# Fitting a Minibinder to the Helices of TraB

A lone tyrosine stands out among the leucines, alanines and methionines of a largely helical site on TraB, a conjugal transfer protein from Streptomycetaceae. Here we compare variants of a 75-residue minibinder against this target. Every structure and binding outcome below comes from computation, and none from measurement.

Target sequence: MSDLVHLPSGAGDGSDNGFLSLARRVTTLAAAALMLKEGLFVLKARMERNSGTARRLSEMCGVAEVEPKYTAQILEVSGALQRVAQASGDLAATADDMQIKAQGFNSAHQSEYRGIYEAVNASGVRQAKPGFYRVR

Starting binder: SDDEDDEGLSPSQKLEKRIKNIFKGLKPDFAVARKMASKVEAEFVDVYGDSKDDDWKELLAKFRKAKKFFNKADQ

Predicted starting complex, target first:
């Protein structure tokens, strides 16, 4: 468990344990932030659709001379759903920014690993450009 | 249209049923999202909580503000 099988820093001191712990926590944060962003985006879309449905129902009730209290209640529901959709979108945007910040930390950290990785790949493997779309 | 279904429900009853459907899945979806947001906040603080970098502090404040609005919208 203290072995760094996929990290080539063989010092064996407490610095390796601190380094692995921070790298693990940053990776966990990026994954959790991505999952939160995706879930909130789905929730936002559902709430916007439901808000539109509620607004259309309010319009239909007005035309059909349904009791005014139902019309007002439906508009309140539509407004509340729009507020939920906006809050979901705002939270998703900040989660995305957290993922970007975590990715930037990994990028700076990964330059050490990249040197070792490129040395291994110099033996005949085609070079790839991973991750540039995700960062910027 | 289907006359038998329409005769069984007034326009008011159809409307109430549609409103109930809008609300039916709302609380569980909020509960899941609220838990995930709290987890992300805790993990962000764990990674950056002792950092002197002002950028992460500003982002954490934005996240906390957005989370607070999200929790309030659950009302």
């Amino acid at each position: 468990m203290s072995d760094l099988v996929h990290l080539p820093s063989g010092a064996g001191d407490g610095s390796d344990n601190g380094f692995l712990s921070l790298a693990r926590r940053v990776t966990t944060l990026a994954a959790a932030a991505l999952m939160l962003k995706e879930g909130l985006f789905v929730l936002k879309a559902r709430m916007e659709r439901n808000s539109g449905t509620a607004r259309r129902l309010s319009e239909m009730c007005g035309v059909a001379e349904v009791e005014p209290k139902y019309t007002a209640q439906i508009l309140e529901v539509s407004g509340a759903l729009q507020r939920v959709a906006q809050a979901s979108g705002d939270l998703a945007a900040t989660a995305d920014d957290m993922q970007i910040k975590a990715q930037g930390f990994n990028s700076a950290h990964q330059s050490e690993y990249r040197g070792i990785y490129e040395a291994v790949n110099a033996s005949g493997v085609r070079q790839a450009k991973p991750g540039f779309y995700r960062v910027r | 249209s289907d006359d038998e279904d329409d005769e069984g429900l007034s326009p008011s009853q159809k409307l109430e049923k549609r409103i109930k459907n809008i609300f039916k899945g709302l609380k569980p979806d909020f509960a899941v999202a609220r838990k995930m947001a709290s987890k992300v906040e805790a993990e962000f603080v764990d990674v950056y909580g002792d950092s002197k970098d002002d950028d992460w502090k500003e982002l954490l404040a934005k996240f906390r503000k957005a989370k607070k609005f999200f929790n309030k919208a659950d009302q």

Each trial alters the working design, meaning the best variant so far. Replacements always belong to the binder and are carried forward only where stated.

## The binder's second and third helices

Trial 1 pairs F44Y in helix 2 with L60P in helix 3, and what they produce is weaker predicted binding. Neither this variant nor the starting design can be placed reliably on TraB, so we must reason from chemistry. Proline disrupts helical hydrogen bonding, which makes L60P the likelier cause.

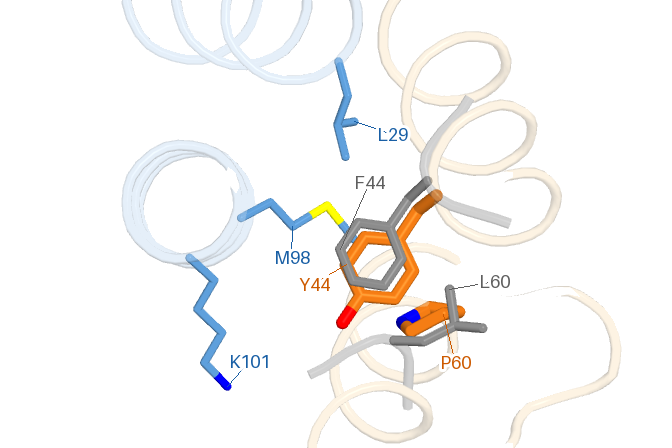
F44Y and L60P, with old side chains in gray, new ones in orange, and target L29, M98 and K101 in blue. The close-ups each come from a single predicted structure, whose polar contacts are dashed; the discussion ignores those that don't recur across predictions.

In trial 2, placing F30G, F44D and A66I in the working design shifts predicted binding unfavorably. The binding geometry is uncertain, but helix 2 loses two aromatic rings, which a larger side chain on helix 3 may not offset.

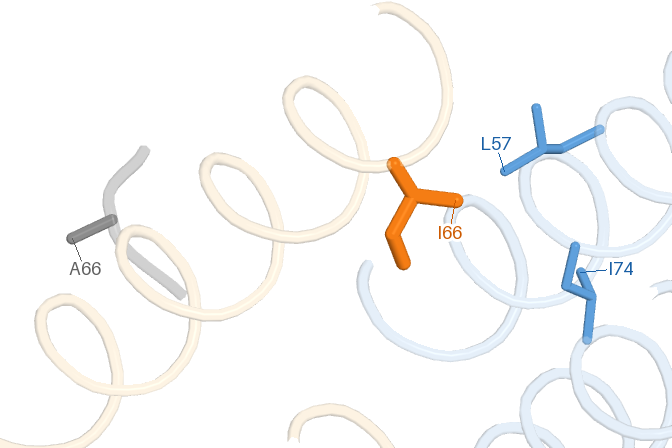
A66I with target L57 and I74, the old binder superimposed on the new pose.

Given D55W in helix 3, trial 3 is expected to bind about as well as the working design. No dependable contacts explain why exchanging a charge for a large ring matters so little.

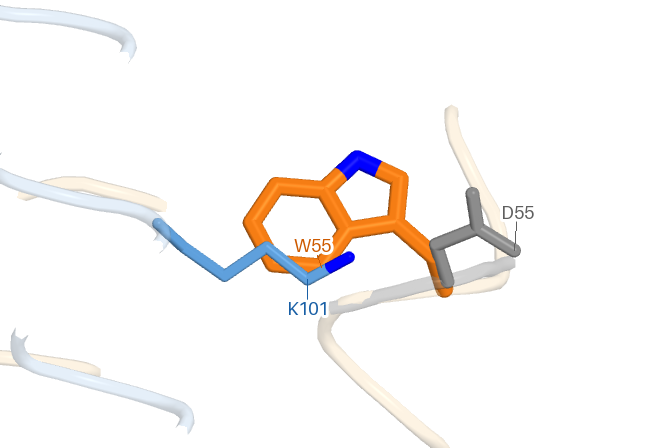
D55W with target K101.

By the model's reckoning, the D46I and F63V variant of trial 4 is a weaker binder than the working design. Its placement is unresolved, though losing either an acid from helix 2 or a large hydrophobic group from helix 3 could be costly.

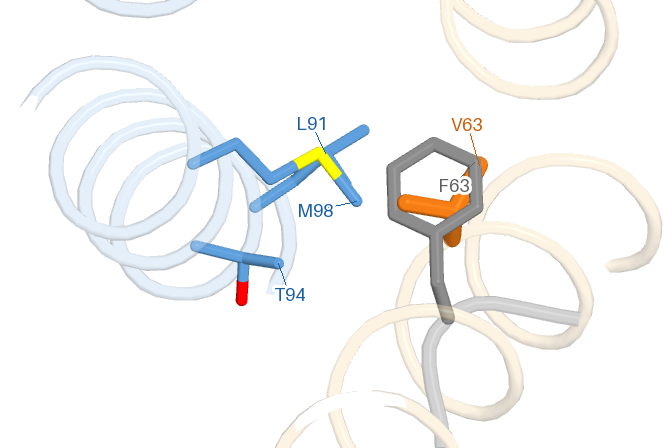
F63V with target L91, T94 and M98, the old binder overlaid on the new pose.

Trial 5 combines F44L with A66T, producing weaker predicted binding. Again the contacts are uncertain. Leucine lacks phenylalanine's flat face, and threonine suits a helix less well than alanine, so either might contribute.

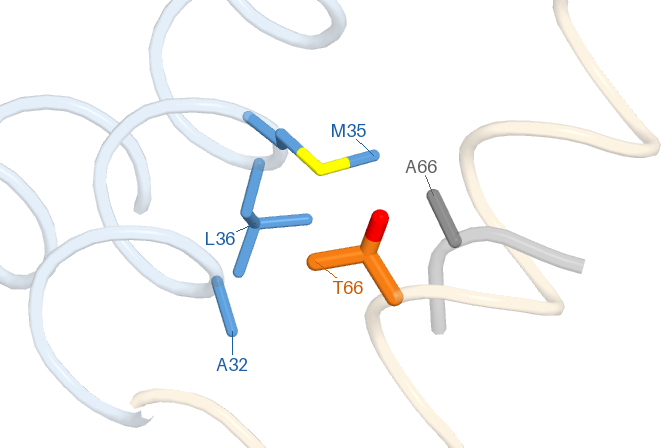
A66T with target A32, M35 and L36, the old binder aligned to the new pose.

S12N, V40Y and F44E, introduced into helix 2 in trial 6, move modelled binding in the unfavorable direction. Without a trustworthy complex, crowding at position 40 and an unwelcome charge at 44 remain conjectures.

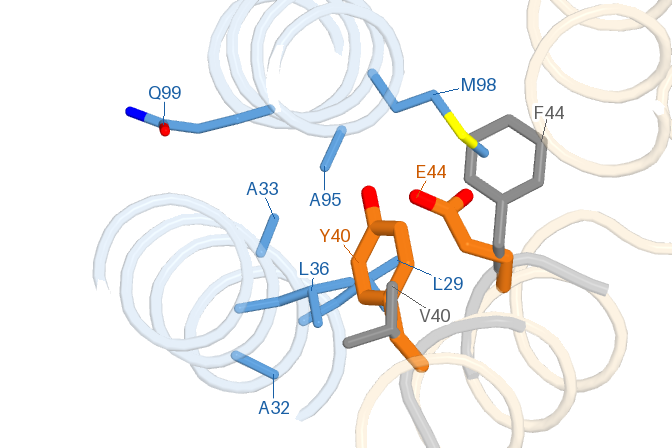
V40Y and F44E with target L29, A32, A33, L36 and M98.

Given L15R, Y48F and W56D in trial 7, the model expects essentially unaltered binding. Each helix gains a charged side chain, but the pose is too uncertain to show how these are accommodated.

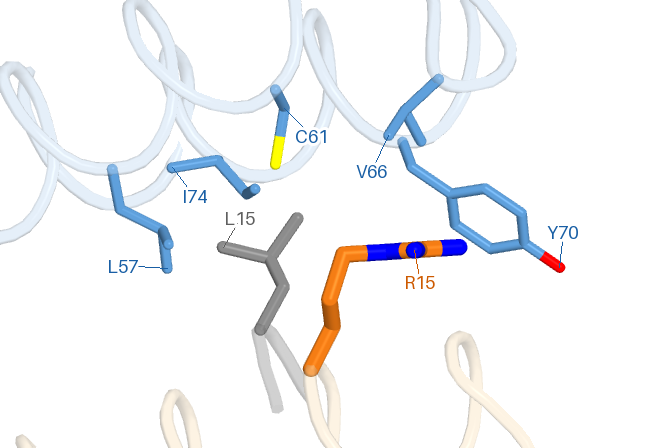
L15R with target L57, C61, V66, Y70 and I74.

## The far end of helix 2 and its neighbors

The V47K variant of trial 8 is, by computation, a weaker binder than the working design. Although no contacts can be assigned, this single replacement suggests that position 47 prefers a compact hydrophobic group to a long, positive one.

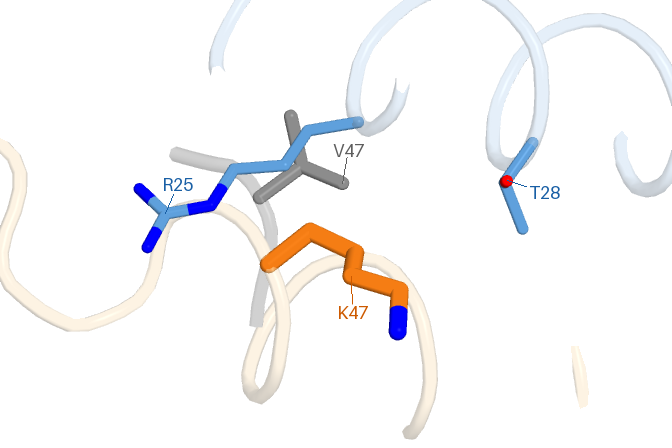
V47K with target R25 and T28, the old binder superimposed on the new pose.

What V47S, K62D and F63W produce in trial 9 is weaker predicted binding. The docking remains ambiguous. Serine removes hydrophobic surface at 47, but the charge reversal and larger ring on helix 3 could also matter.

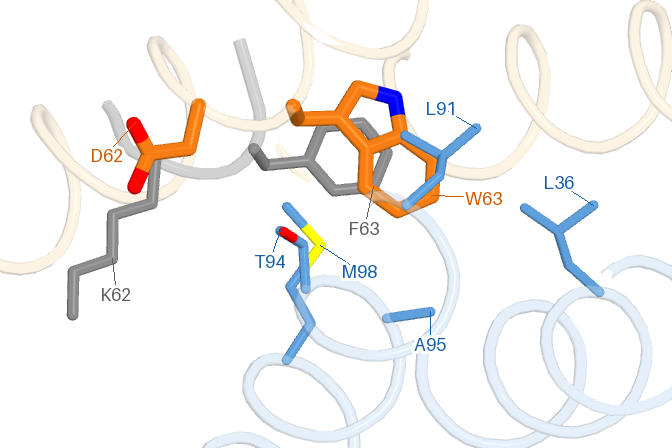
F63W and K62D with target L36, L91, T94, A95 and M98.

Trial 10 places M36L, V47E and K67H in the working design, and predicted binding declines. No reliable pose shows why, and the replacements cannot be separated, but the result is consistent with position 47 disfavoring polar side chains of either charge.

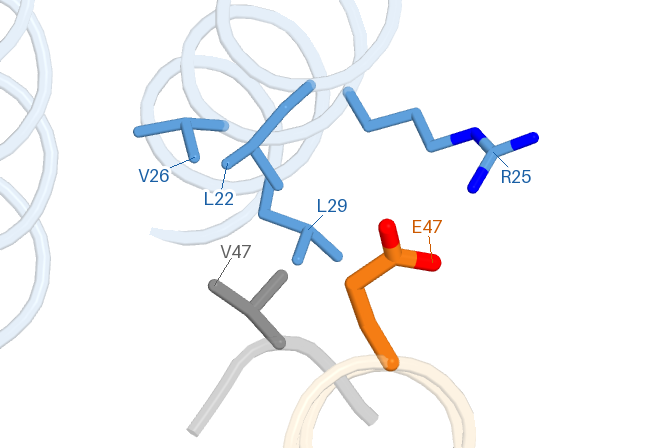
V47E with target L22, R25, V26 and L29.

## Along the face of helix 2

Given F23W and L26S in trial 11, the model expects greatly improved binding. The binder now takes a well-defined position, with W23 against target A80, L81 and V84, and S26 against target M47. Tryptophan's broad ring plausibly anchors it on that aliphatic patch, although serine's share is not isolated and there are no dependable earlier contacts for comparison. Both replacements enter the working design.

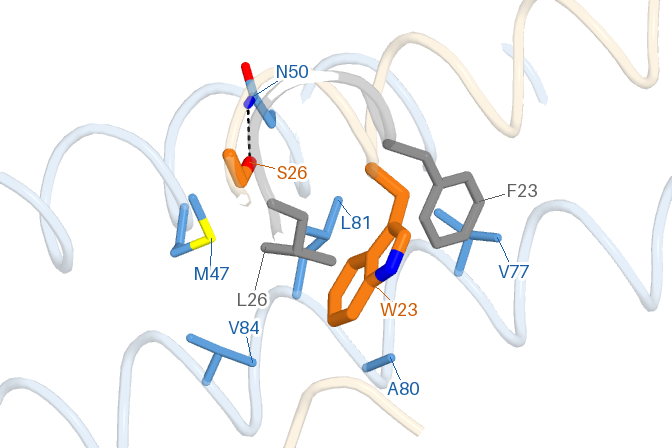
F23W and L26S with target M47, A80, L81 and V84.

Trial 12 combines V47L with K52S in the following loop and W56Y in helix 3, and the model reckons this variant a weaker binder. V47 lies against target R25, V26 and L29, whereas leucine keeps only V26 of these and reaches target F105. Position 52 makes no lasting contact in either form, and both rings at 56 merely graze target K101.

Elsewhere, binder D29 and M36 lose contact with target L43 and M35, respectively, and binder D55 loses its salt bridge to target K101. Valine's shorter shape may seat the helix better, though the other replacements could contribute.

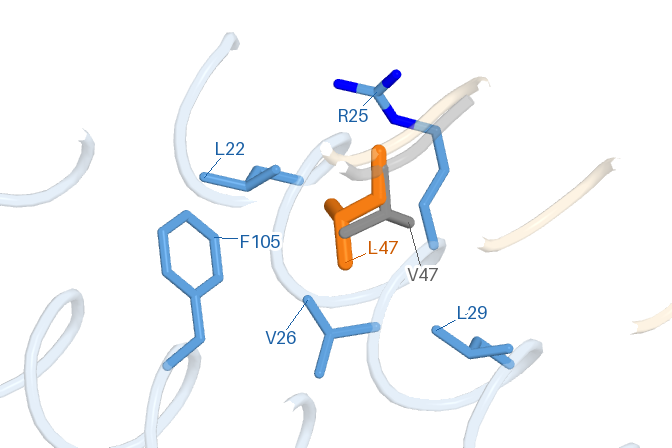
V47L with target R25, V26, L29 and F105.

## Around the target's tyrosine and across to helix 3

What E16L produces in trial 13 is tighter predicted binding. Near the beginning of helix 2, glutamate touches only target Y70, while leucine contacts target Y70, Q73 and I74. A nonpolar side chain probably covers this patch without the cost of stripping water from a charge.

The neighbors adjust as well. Binder Q13 now rests against and hydrogen-bonds to target Y70, and binder I19 reaches target A54. Binder L15 leaves target C61 and Y70, and binder R18 leaves target L57. E16L is carried forward.

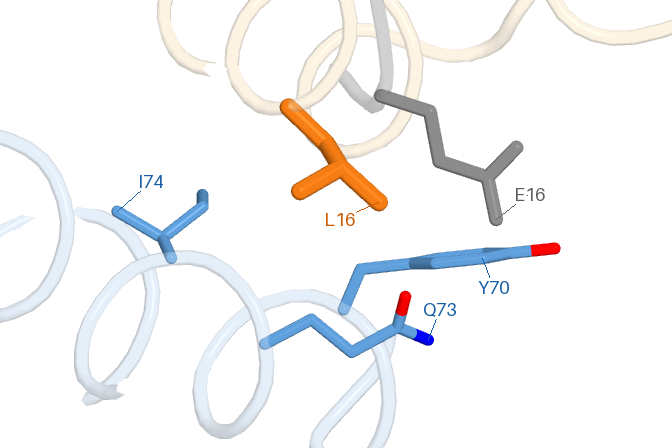
E16L with target Y70, Q73 and I74.

I19A, W56D and D74S, placed in the working design in trial 14, shift predicted binding favorably. On helix 2, A19 keeps isoleucine's contact with target V77 and exchanges target A54 for I74. On helix 3, where tryptophan only brushes target K101, D56 lies against it and forms a salt bridge, while the bridge from binder D55 disappears. Binder position 74 skims target V84 before and after.

Binder L15 moves from target L57 to M60 and C61, binder R18 regains target L57, and binder Y48 loses a hydrogen bond to the backbone of target K101. The new charge pair may help once the binder is well seated, but W56D is never tested alone and accompanies no gain in trial 7. All three replacements are kept.

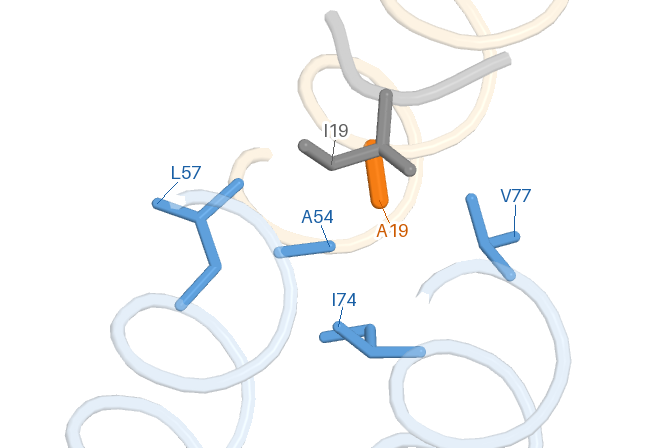
I19A with target A54, L57, I74 and V77.

Given A19F, F44Y and K62I in trial 15, expected binding is about the same. F19 retains target V77 and trades target I74 for T53, A54 and L57. Y44 meets target L29, M98 and K101 just as phenylalanine does, and I62 firms up a marginal contact with target T94.

Binder S10 gains a hydrogen bond to target E67, and binder L15 swaps target M60 for L57. However, binder L16 and R18 lose target Y70 and L57, respectively. Gains and losses may cancel, and the working design stands.

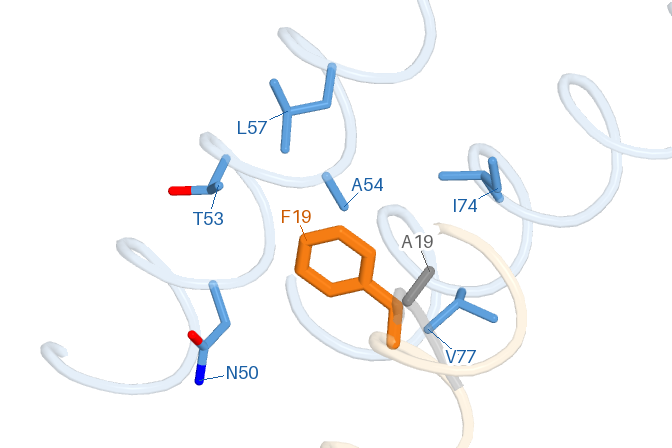
A19F with target T53, A54, L57, I74 and V77.

By the model's reckoning, the S12A, L15R and M36Q variant of trial 16 is about as good a binder as the working design. All three sit on helix 2. A12 keeps target Y70 and adds V66, while R15 keeps target M60 and C61 and adds L57. Q36 retains target L36 but gives up target M35 for a hydrogen bond to the backbone of target A32. These contacts apparently bring no net benefit, and the replacements are set aside.

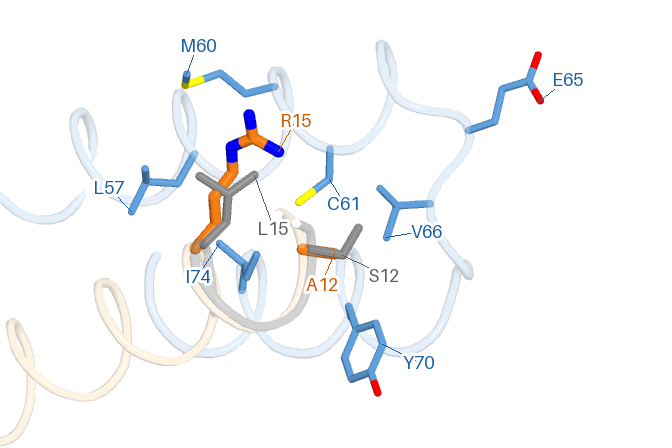
L15R and S12A with target L57, M60, C61, V66 and Y70.

Trial 17 makes L15R alone, which produces essentially unaltered predicted binding. Arginine again adds target L57 to leucine's contacts with target M60 and C61. Its hydrocarbon stem can presumably stand in for leucine while its charge stays in water. The working design keeps L15.

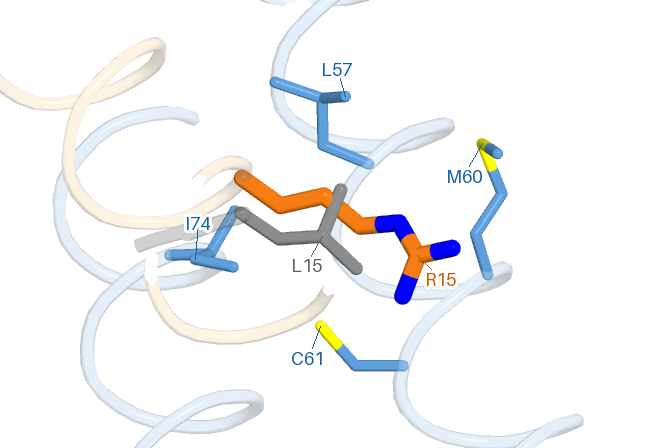
L15R with target L57, M60, C61 and I74.

## The whole interface

The best design overall is that of trial 14, carrying E16L, I19A, F23W, L26S, W56D and D74S. Its interface is confidently modelled, and its predicted binding is far better than that of the starting design.

Final binder: SDDEDDEGLSPSQKLLKRAKNIWKGSKPDFAVARKMASKVEAEFVDVYGDSKDDDDKELLAKFRKAKKFFNKASQ

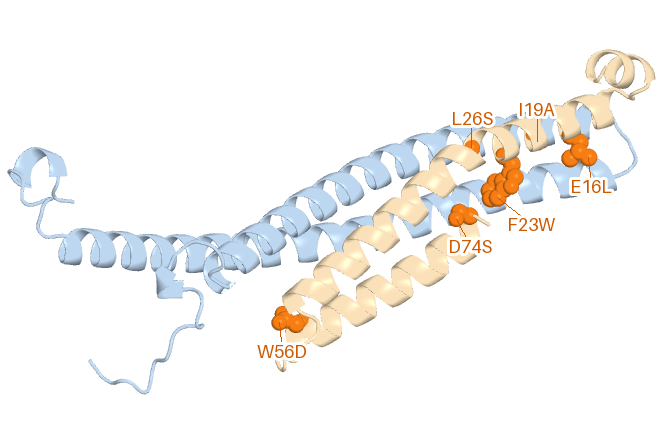
The final complex, with the target in pale blue, the binder in pale orange, and side chains that differ from the start as orange spheres.

The predictions favor a long hydrophobic face on binder helix 2. The clearest single preference is leucine over glutamate at 16, beside target Y70. Tryptophan at 23, on target A80, L81 and V84, is favored together with serine at 26. Farther along, the favored choices are an aromatic ring at 44, against target L29 and M98, and a compact valine at 47, against target R25, V26 and L29.

On helix 3, binder L59, F63 and F70 cover a surface that includes target L40, L91 and M98, although no trial isolates their contributions. Binder acids D29, D46 and D56 pair with target R46, R25 and K101, respectively.

Binder positions 15 and 19 appear tolerant, and added contacts there need not improve predicted binding. The predictions argue against lysine at 47 and, less directly because the evidence comes from combined replacements, against other polar residues or leucine there, nonaromatic residues at 44, replacing F63, and putting proline or glycine within the binding helices.